Engineer: The target is flavodoxin from the Asgard group.

Target sequence: MLKKLVIYYTFEGDTKFIGDAIAETIDADILELELVKDDIGKDYVKHFLGERQVLMKTKPLLKPFNKDITSYDLLVIGTPVWSGTYAPALRTFFSETKITGKKIALFYCFTVKPGRISKRLRKALKGNKIIAEIGFKDPLKHDKEKDRQKAQNWAKENLAKLD

Starting minibinder: MSAKERVIAKFYPGFGDEAFEVKEEFLKILSEIKSDEAFEEIYDNLRNAENAEEGRKIAEEIRKKYQ

Predicted starting complex, target first:
Amino acid sequence: MLKKLVIYYTFEGDTKFIGDAIAETIDADILELELVKDDIGKDYVKHFLGERQVLMKTKPLLKPFNKDITSYDLLVIGTPVWSGTYAPALRTFFSETKITGKKIALFYCFTVKPGRISKRLRKALKGNKIIAEIGFKDPLKHDKEKDRQKAQNWAKENLAKLD
Amino acid sequence: MSAKERVIAKFYPGFGDEAFEVKEEFLKILSEIKSDEAFEEIYDNLRNAENAEEGRKIAEEIRKKYQ
Repeated sequence: MLKKLVIYYTFEGDTKFIGDAIAETIDADILELELVKDDIGKDYVKHFLGERQVLMKTKPLLKPFNKDITSYDLLVIGTPVWSGTYAPALRTFFSETKITGKKIALFYCFTVKPGRISKRLRKALKGNKIIAEIGFKDPLKHDKEKDRQKAQNWAKENLAKLD
Repeated sequence: MSAKERVIAKFYPGFGDEAFEVKEEFLKILSEIKSDEAFEEIYDNLRNAENAEEGRKIAEEIRKKYQ
């Protein structure tokens, strides 16, 4: 039995919705990355309004977690797509956690386009085997049950078979 | 965050650099909106845009609906 962990950051719940469905399907543990101070959305707003010339909190502090990432055989990593890349919470996570030699699956949630998310995640996770990836467009607001089933089917076909 | 700010926090990360190409017109549209219901409708409908210009048009149409 492979030991499985689903890791994600979520802003408005889309990524949590998908990540929880995947974890249930493959009987995985969950690690939700949470920011110590969750004002990243306001940083984006201020930057767009010209009230701030550079996005702040490019590596925001994460609340501590006690899971030993190295003890898992499969890591399923999820993020919203922000400006074509993964959320800043994952930037902190990758900088503080060395992940090598693992089987990794990726999922991401976007409003309109995935952008360069696949390339960005693969670069951050160099030294691992990316075995599957999947994207979801606005799943909480766009046919929620269909996207739940899509996530469940994908997890069964690509992740559960590793046992 | 306010309803207006939630729209911006979806629009800007969703479209990235494209959002800046229509920034001034988009912000002008939002400044003329007085109801949270209009902002929420814009928020819900941004997924229907294929690019930032379509997002701006959605915001404009919804602004007119609530005038």

Analyst: All structures and binding outcomes here are computed, not measured.

Engineer: In the first trial, binder Arg47 forms a salt bridge with target Asp138, makes a backbone hydrogen bond to Lys137, and touches Lys141 and His142. Should p.Arg47Gln be considered a gain-of-binding variant?

Analyst: No, it is predicted to lose binding. Glutamine touches only target Lys141, probably because it lacks arginine's charge and reach.

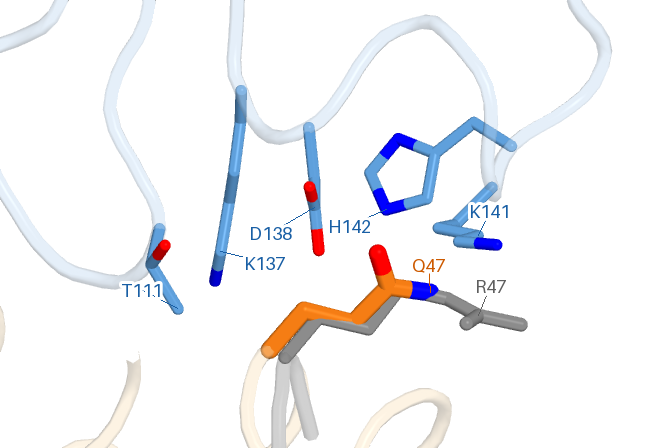
Close-up of p.Arg47Gln, old side chain gray and new orange, with target Lys137, Asp138, Lys141 and His142 in blue. In every panel, a dashed line is a polar contact in that particular model; only those that persist from model to model count as bonds in the text.

Engineer: Binder Lys10 rests against target Thr111 and pairs with Asp138. Would you expect p.Lys10Tyr to destabilise the complex?

Analyst: Yes, it is predicted to be destabilised. Tyrosine keeps the Thr111 contact but cannot form the salt bridge, a plausible cause. Nearby pairings also shift: binder Asp44 loses target Lys141, while binder Arg47 gains target Glu12.

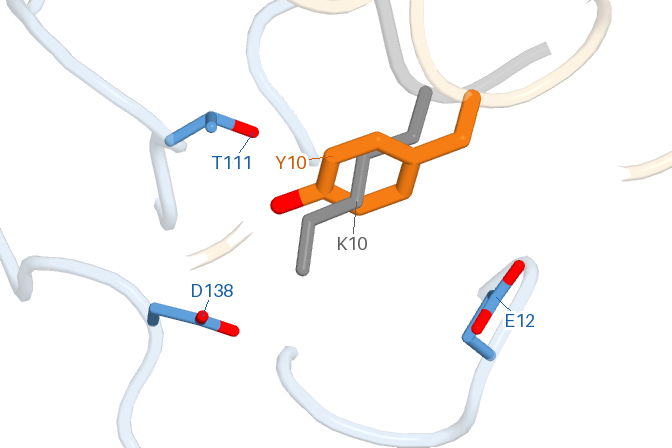
Mutation p.Lys10Tyr with target Glu12, Thr111 and Asp138.

Engineer: At that same lysine, would p.Lys10Ala hurt how the binder sticks?

Analyst: Yes, it's predicted to hurt badly, and no reliable bound arrangement emerges. Alanine removes both the charge and the length that reaches target Thr111, which may explain why it fares worse than tyrosine.

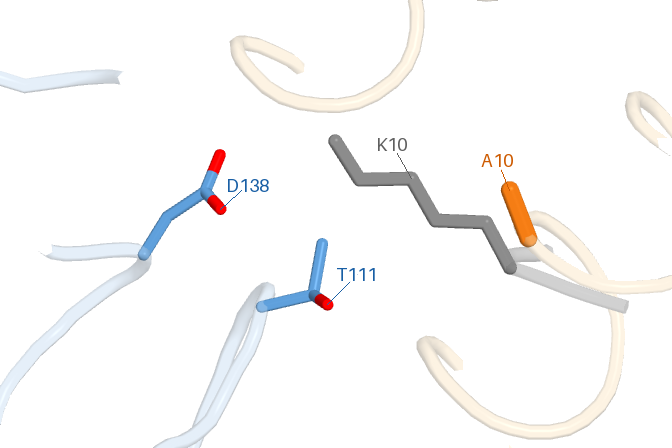
Mutation p.Lys10Ala with target Thr111 and Asp138.

Engineer: Binder Met1 touches target Gly41 and Lys42, while binder Phe11, Phe20 and Lys23 surround target Phe48. Would combining p.Met1Leu, p.Phe11Arg, p.Phe20Tyr and p.Lys23Arg raise or lower binding?

Analyst: Lower it sharply, by prediction, leaving the binder's placement uncertain. More polar surroundings may suit Phe48 poorly, but no single mutation can be blamed.

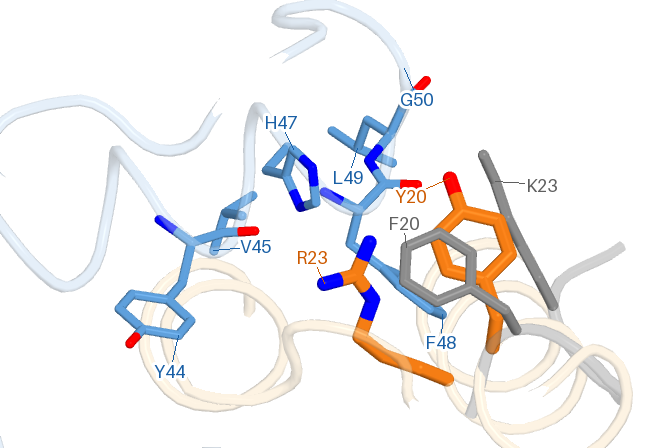
Mutations p.Lys23Arg and p.Phe20Tyr, overlaid on the earlier pose, with target His47, Phe48 and Leu49.

Engineer: Binder Ile8, in the first helix, lies against target Val45 and Phe48. Should p.Ile8Gly be considered a gain-of-binding variant?

Analyst: No, the predicted loss is large, with no dependable docking. Glycine probably both removes hydrophobic contact and loosens the helix.

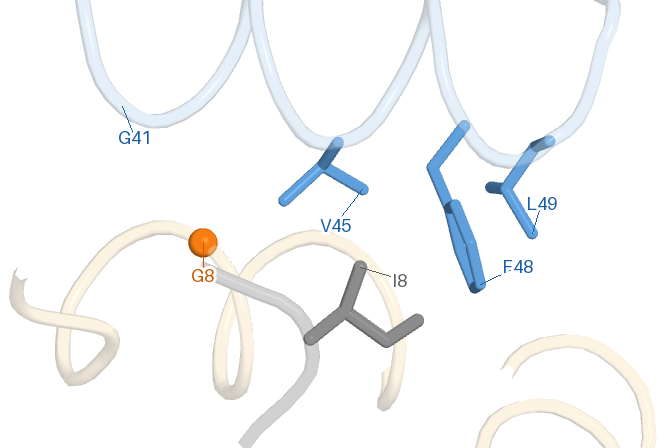
Mutation p.Ile8Gly, overlaid on the earlier pose, with target Val45 and Phe48.

Engineer: Binder Tyr12 touches target Tyr44 and Phe48 and hydrogen-bonds to His47. Binder Gly14 grazes target Val112, binder Tyr43 hydrogen-bonds to target Glu12, and binder Glu54 has no steady contact. Would p.Tyr12Val, p.Gly14Ala, p.Tyr43Arg and p.Glu54Ser together destabilise the complex?

Analyst: No, predicted stability stays about the same, so the starting design remains the current lead. Valine loses target His47, alanine meets Thr111, and serine stays unengaged. Arginine pairs with target Glu12 but sits near positive Lys141. Gains and losses may cancel.

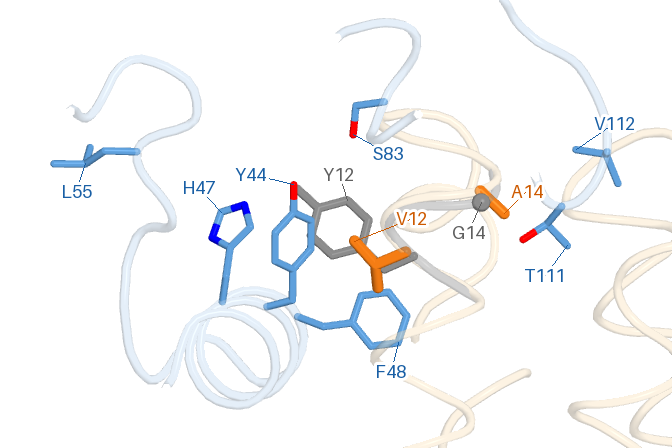
Mutations p.Tyr12Val and p.Gly14Ala with target Tyr44, His47, Phe48 and Thr111.

Engineer: Binder Leu46, in the third helix, only brushes target Thr111 and Val112. Would p.Leu46Phe hurt how the binder sticks?

Analyst: No, it's predicted to help, actually, and this becomes the current lead. The ring still only brushes those residues, so its own contacts don't explain the gain. Binder Phe26 now meets target Phe48, perhaps through repacking within the binder.

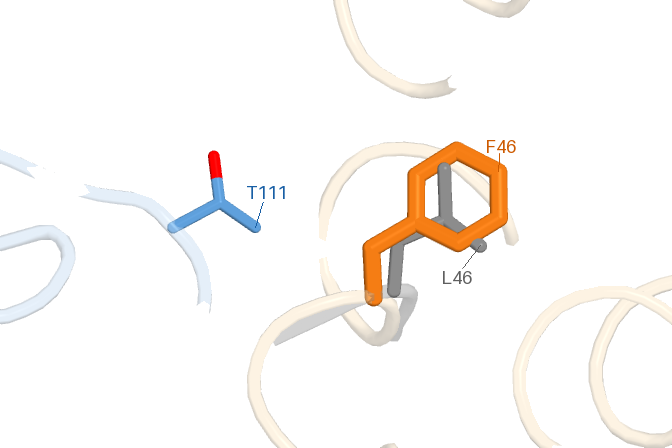
Mutation p.Leu46Phe with target Thr111.

Engineer: Binder Glu5, in the first helix, leans on target Val45. Relative to the current lead, would p.Glu5Arg raise or lower binding?

Analyst: It is expected to lower it greatly, with no trustworthy placement. Reversing the charge near target Lys42 might cause repulsion, though the Val45 contact alone doesn't establish that.

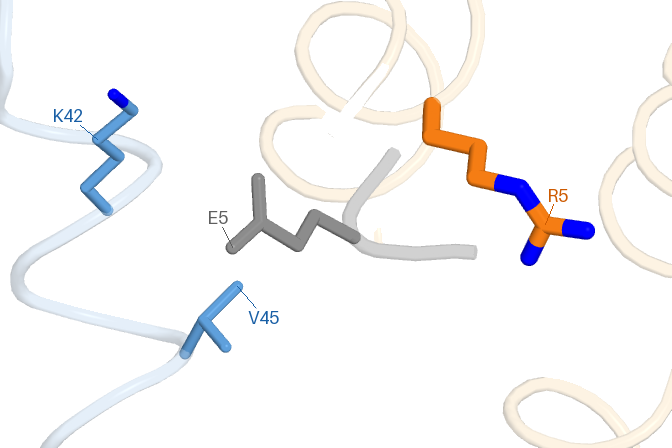
Mutation p.Glu5Arg, overlaid on the earlier pose, with target Lys42 and Val45.

Engineer: Binder Lys23, in the second helix, lies along target Phe48 and Leu49 and hydrogen-bonds to the Phe48 backbone. Is p.Lys23Asn a gain-of-binding variant?

Analyst: No, predicted binding falls steeply, and the docking is unresolved. Asparagine can donate a hydrogen bond, but is probably too short to reproduce lysine's bond and packing.

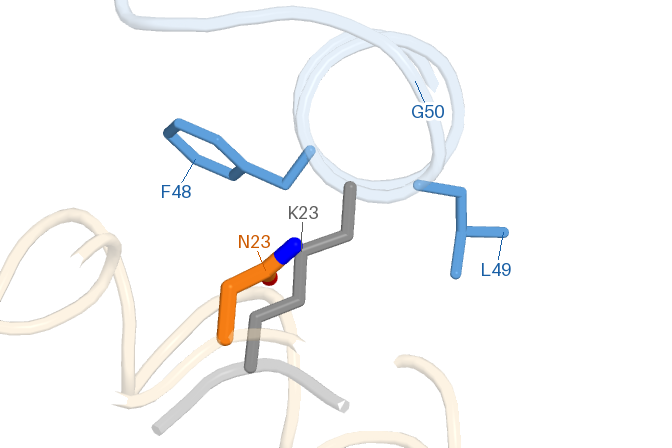
Mutation p.Lys23Asn with target Phe48, Leu49 and Gly50.

Engineer: Binder Arg6 forms a salt bridge with Glu12 in a target loop. Would you expect p.Arg6Gln to destabilise the complex?

Analyst: Yes, severely, according to the prediction, which finds no convincing bound position. Neutral glutamine presumably cannot replace that charge pairing.

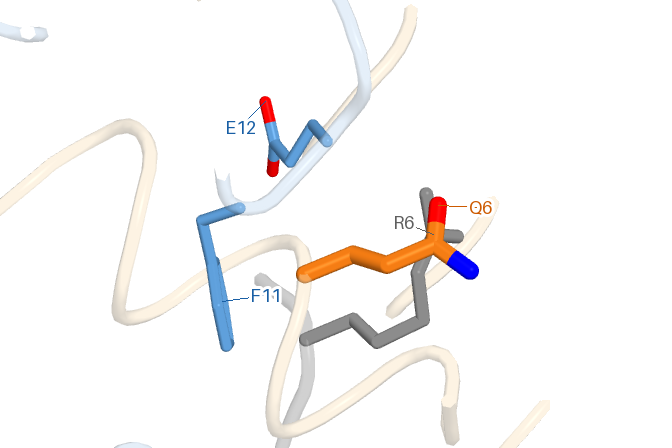
Mutation p.Arg6Gln with target Phe11 and Glu12.

Engineer: Binder Leu27, in the second helix, nestles against target Phe48 and Leu49. Would p.Leu27Phe hurt binding?

Analyst: Yes, it's predicted to hurt a great deal. No reliable contacts can be assigned, but the rigid ring may be too bulky for a space that fits leucine.

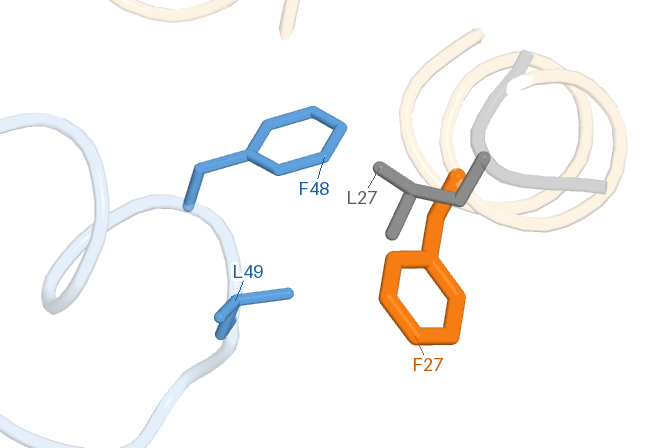
Mutation p.Leu27Phe with target Phe48 and Leu49.

Engineer: Back at binder Lys23, beside target Phe48 and Leu49, would p.Lys23Ile raise or lower binding?

Analyst: Lower it substantially, the prediction says, without settling on a bound arrangement. Isoleucine offers hydrophobic surface, but its side chain cannot hydrogen-bond to the target backbone. This position seems to need both reach and a donor.

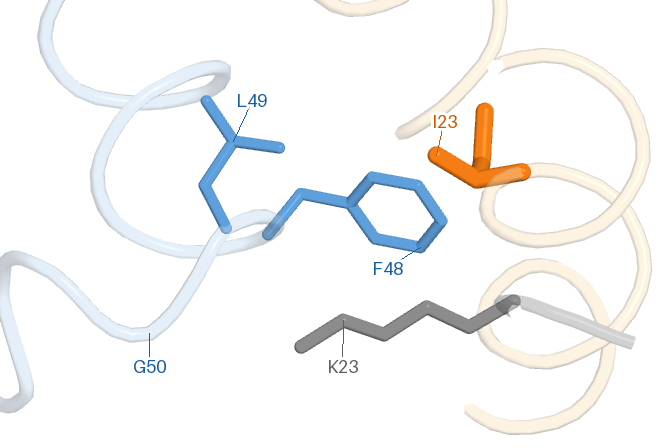
Mutation p.Lys23Ile, overlaid on the earlier pose, with target Phe48, Leu49 and Gly50.

Engineer: Binder Pro13 touches target Tyr44 and Trp82, and their neighbour Ser83 shares a backbone hydrogen bond with it. Should p.Pro13Met be considered a gain-of-binding variant?

Analyst: Yes, it gains predicted binding and joins p.Leu46Phe in the current lead. Methionine keeps those contacts and also reaches target Phe11, so its flexible side chain probably fills this aromatic patch better. Binder Tyr12 adds a backbone hydrogen bond to Ser83, while binder Lys10 trades its bridge with target Asp138 for a hydrogen bond to Thr111.

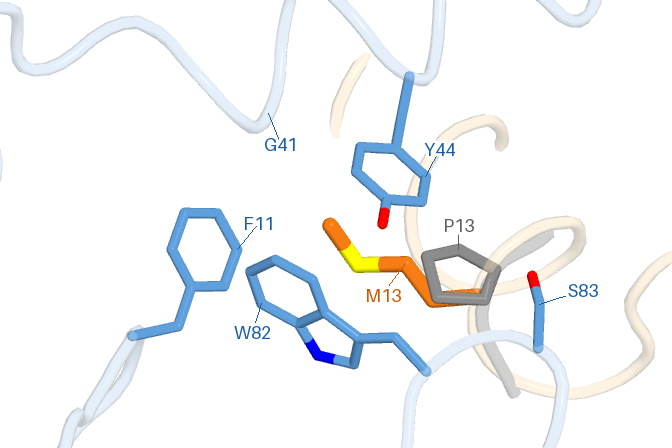
Mutation p.Pro13Met with target Phe11, Tyr44, Trp82 and Ser83.

Engineer: Binder Tyr12 now contacts target Tyr44, His47, Phe48 and Ser83. Binder Gly14 skims target Val112, binder Glu21 has no steady partner, and binder Tyr43 hydrogen-bonds to target Glu12. Would p.Tyr12Val, p.Gly14Ala, p.Glu21Lys and p.Tyr43Lys together destabilise the complex?

Analyst: No, it is predicted to be stabilised, and all four carry forward. Valine keeps everything but His47, and alanine meets target Thr111. Binder Lys21 stays unengaged, while Lys43 pairs with target Glu12 despite nearby Lys141. Binder Ala9, Phe20 and Phe26 gain target Gly41, His47 and Phe48, respectively.

Alanine may steady the helix, but no mutation is isolated. The same valine and alanine appear in the earlier neutral trial, so the accompanying mutations or the changed background probably matter.

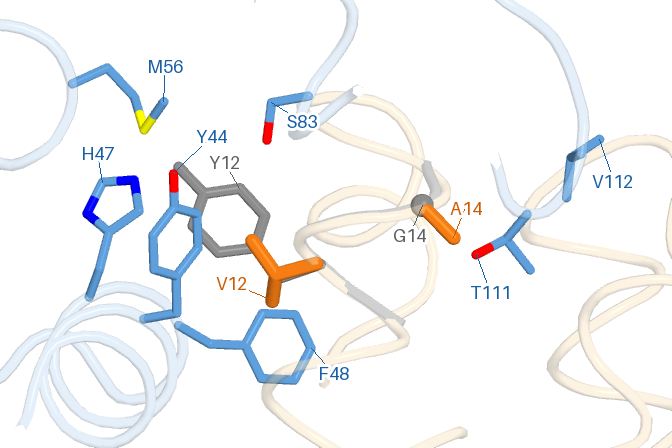
Mutations p.Tyr12Val and p.Gly14Ala with target Tyr44, Phe48, Ser83 and Thr111.

Engineer: With binder Lys43 paired to target Glu12 and close to Lys141, would p.Lys43Arg hurt how the binder sticks?

Analyst: No real effect is predicted, so lysine stays. Arginine has the same salt bridge and the same like-charged neighbour, suggesting that either positive side chain serves.

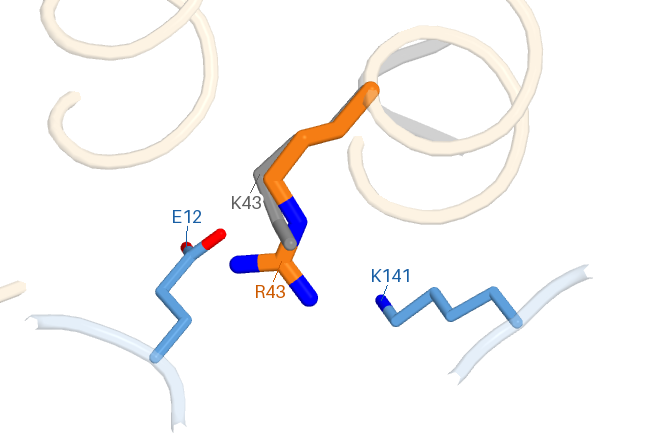
Mutation p.Lys43Arg with target Glu12 and Lys141.

Engineer: Binder Lys23 still bonds to the target Phe48 backbone and touches Leu49. On the current lead, would p.Lys23Ile raise or lower binding?

Analyst: Lower it, again by a large predicted margin. Isoleucine touches Phe48 but loses the hydrogen bond and Leu49. Binder Ile8 and Phe11 also lose Phe48, so despite new contacts elsewhere, lysine seems necessary to align this patch.

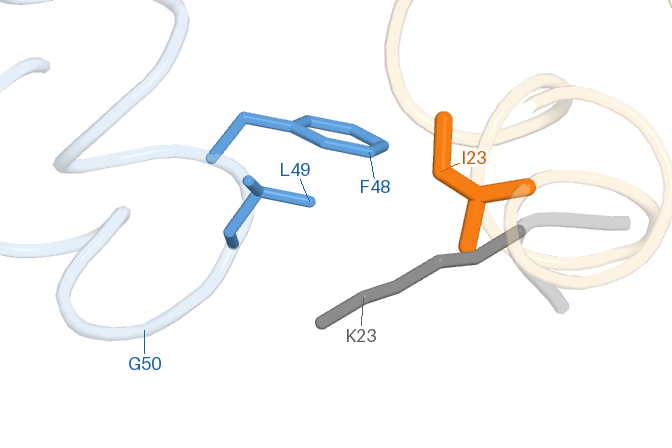
Mutation p.Lys23Ile with target Phe48, Leu49 and Gly50.

Engineer: Which design is best overall?

Analyst: The one carrying p.Tyr12Val, p.Pro13Met, p.Gly14Ala, p.Glu21Lys, p.Tyr43Lys and p.Leu46Phe. Its predicted binding is far better than the start's, with a confidently modelled interface.

Final sequence: MSAKERVIAKFVMAFGDEAFKVKEEFLKILSEIKSDEAFEEIKDNFRNAENAEEGRKIAEEIRKKYQ

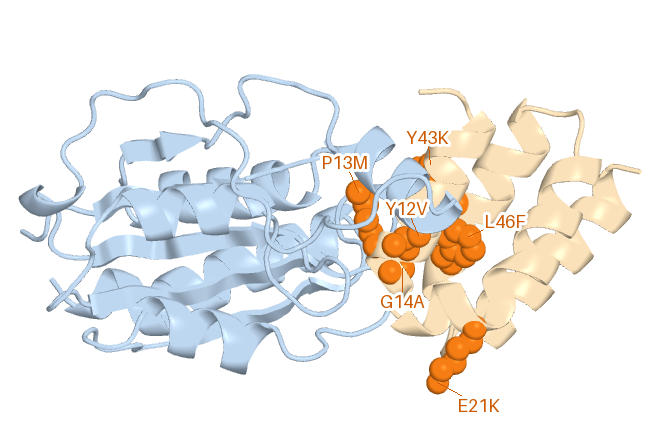
The final complex, target pale blue and binder pale orange, with side chains that differ from the start as orange spheres.

Engineer: What does this target want from a binder?

Analyst: The predictions favor enclosing target Phe48 with hydrophobic side chains, here binder Ile8, Phe11, Val12, Phe20, Phe26 and Leu27, while binder Lys23 bonds to its backbone. They prefer methionine at binder position 13, against target Phe11, Tyr44 and Trp82, and phenylalanine at binder position 46, probably for indirect reasons.

They also favor positive partners for the target's acids: binder Arg47 for Asp138, and binder Lys10 plus lysine or arginine at position 43 for Glu12. Binder Glu5 and Arg6 look worth keeping, although Arg6 has no steady contact in the final model.

They disfavor cutting back binder Ile8 or Lys10, putting a ring at position 27, replacing Lys23 with something shorter, reversing the charge of Glu5, or neutralising Arg6, Lys10 or Arg47.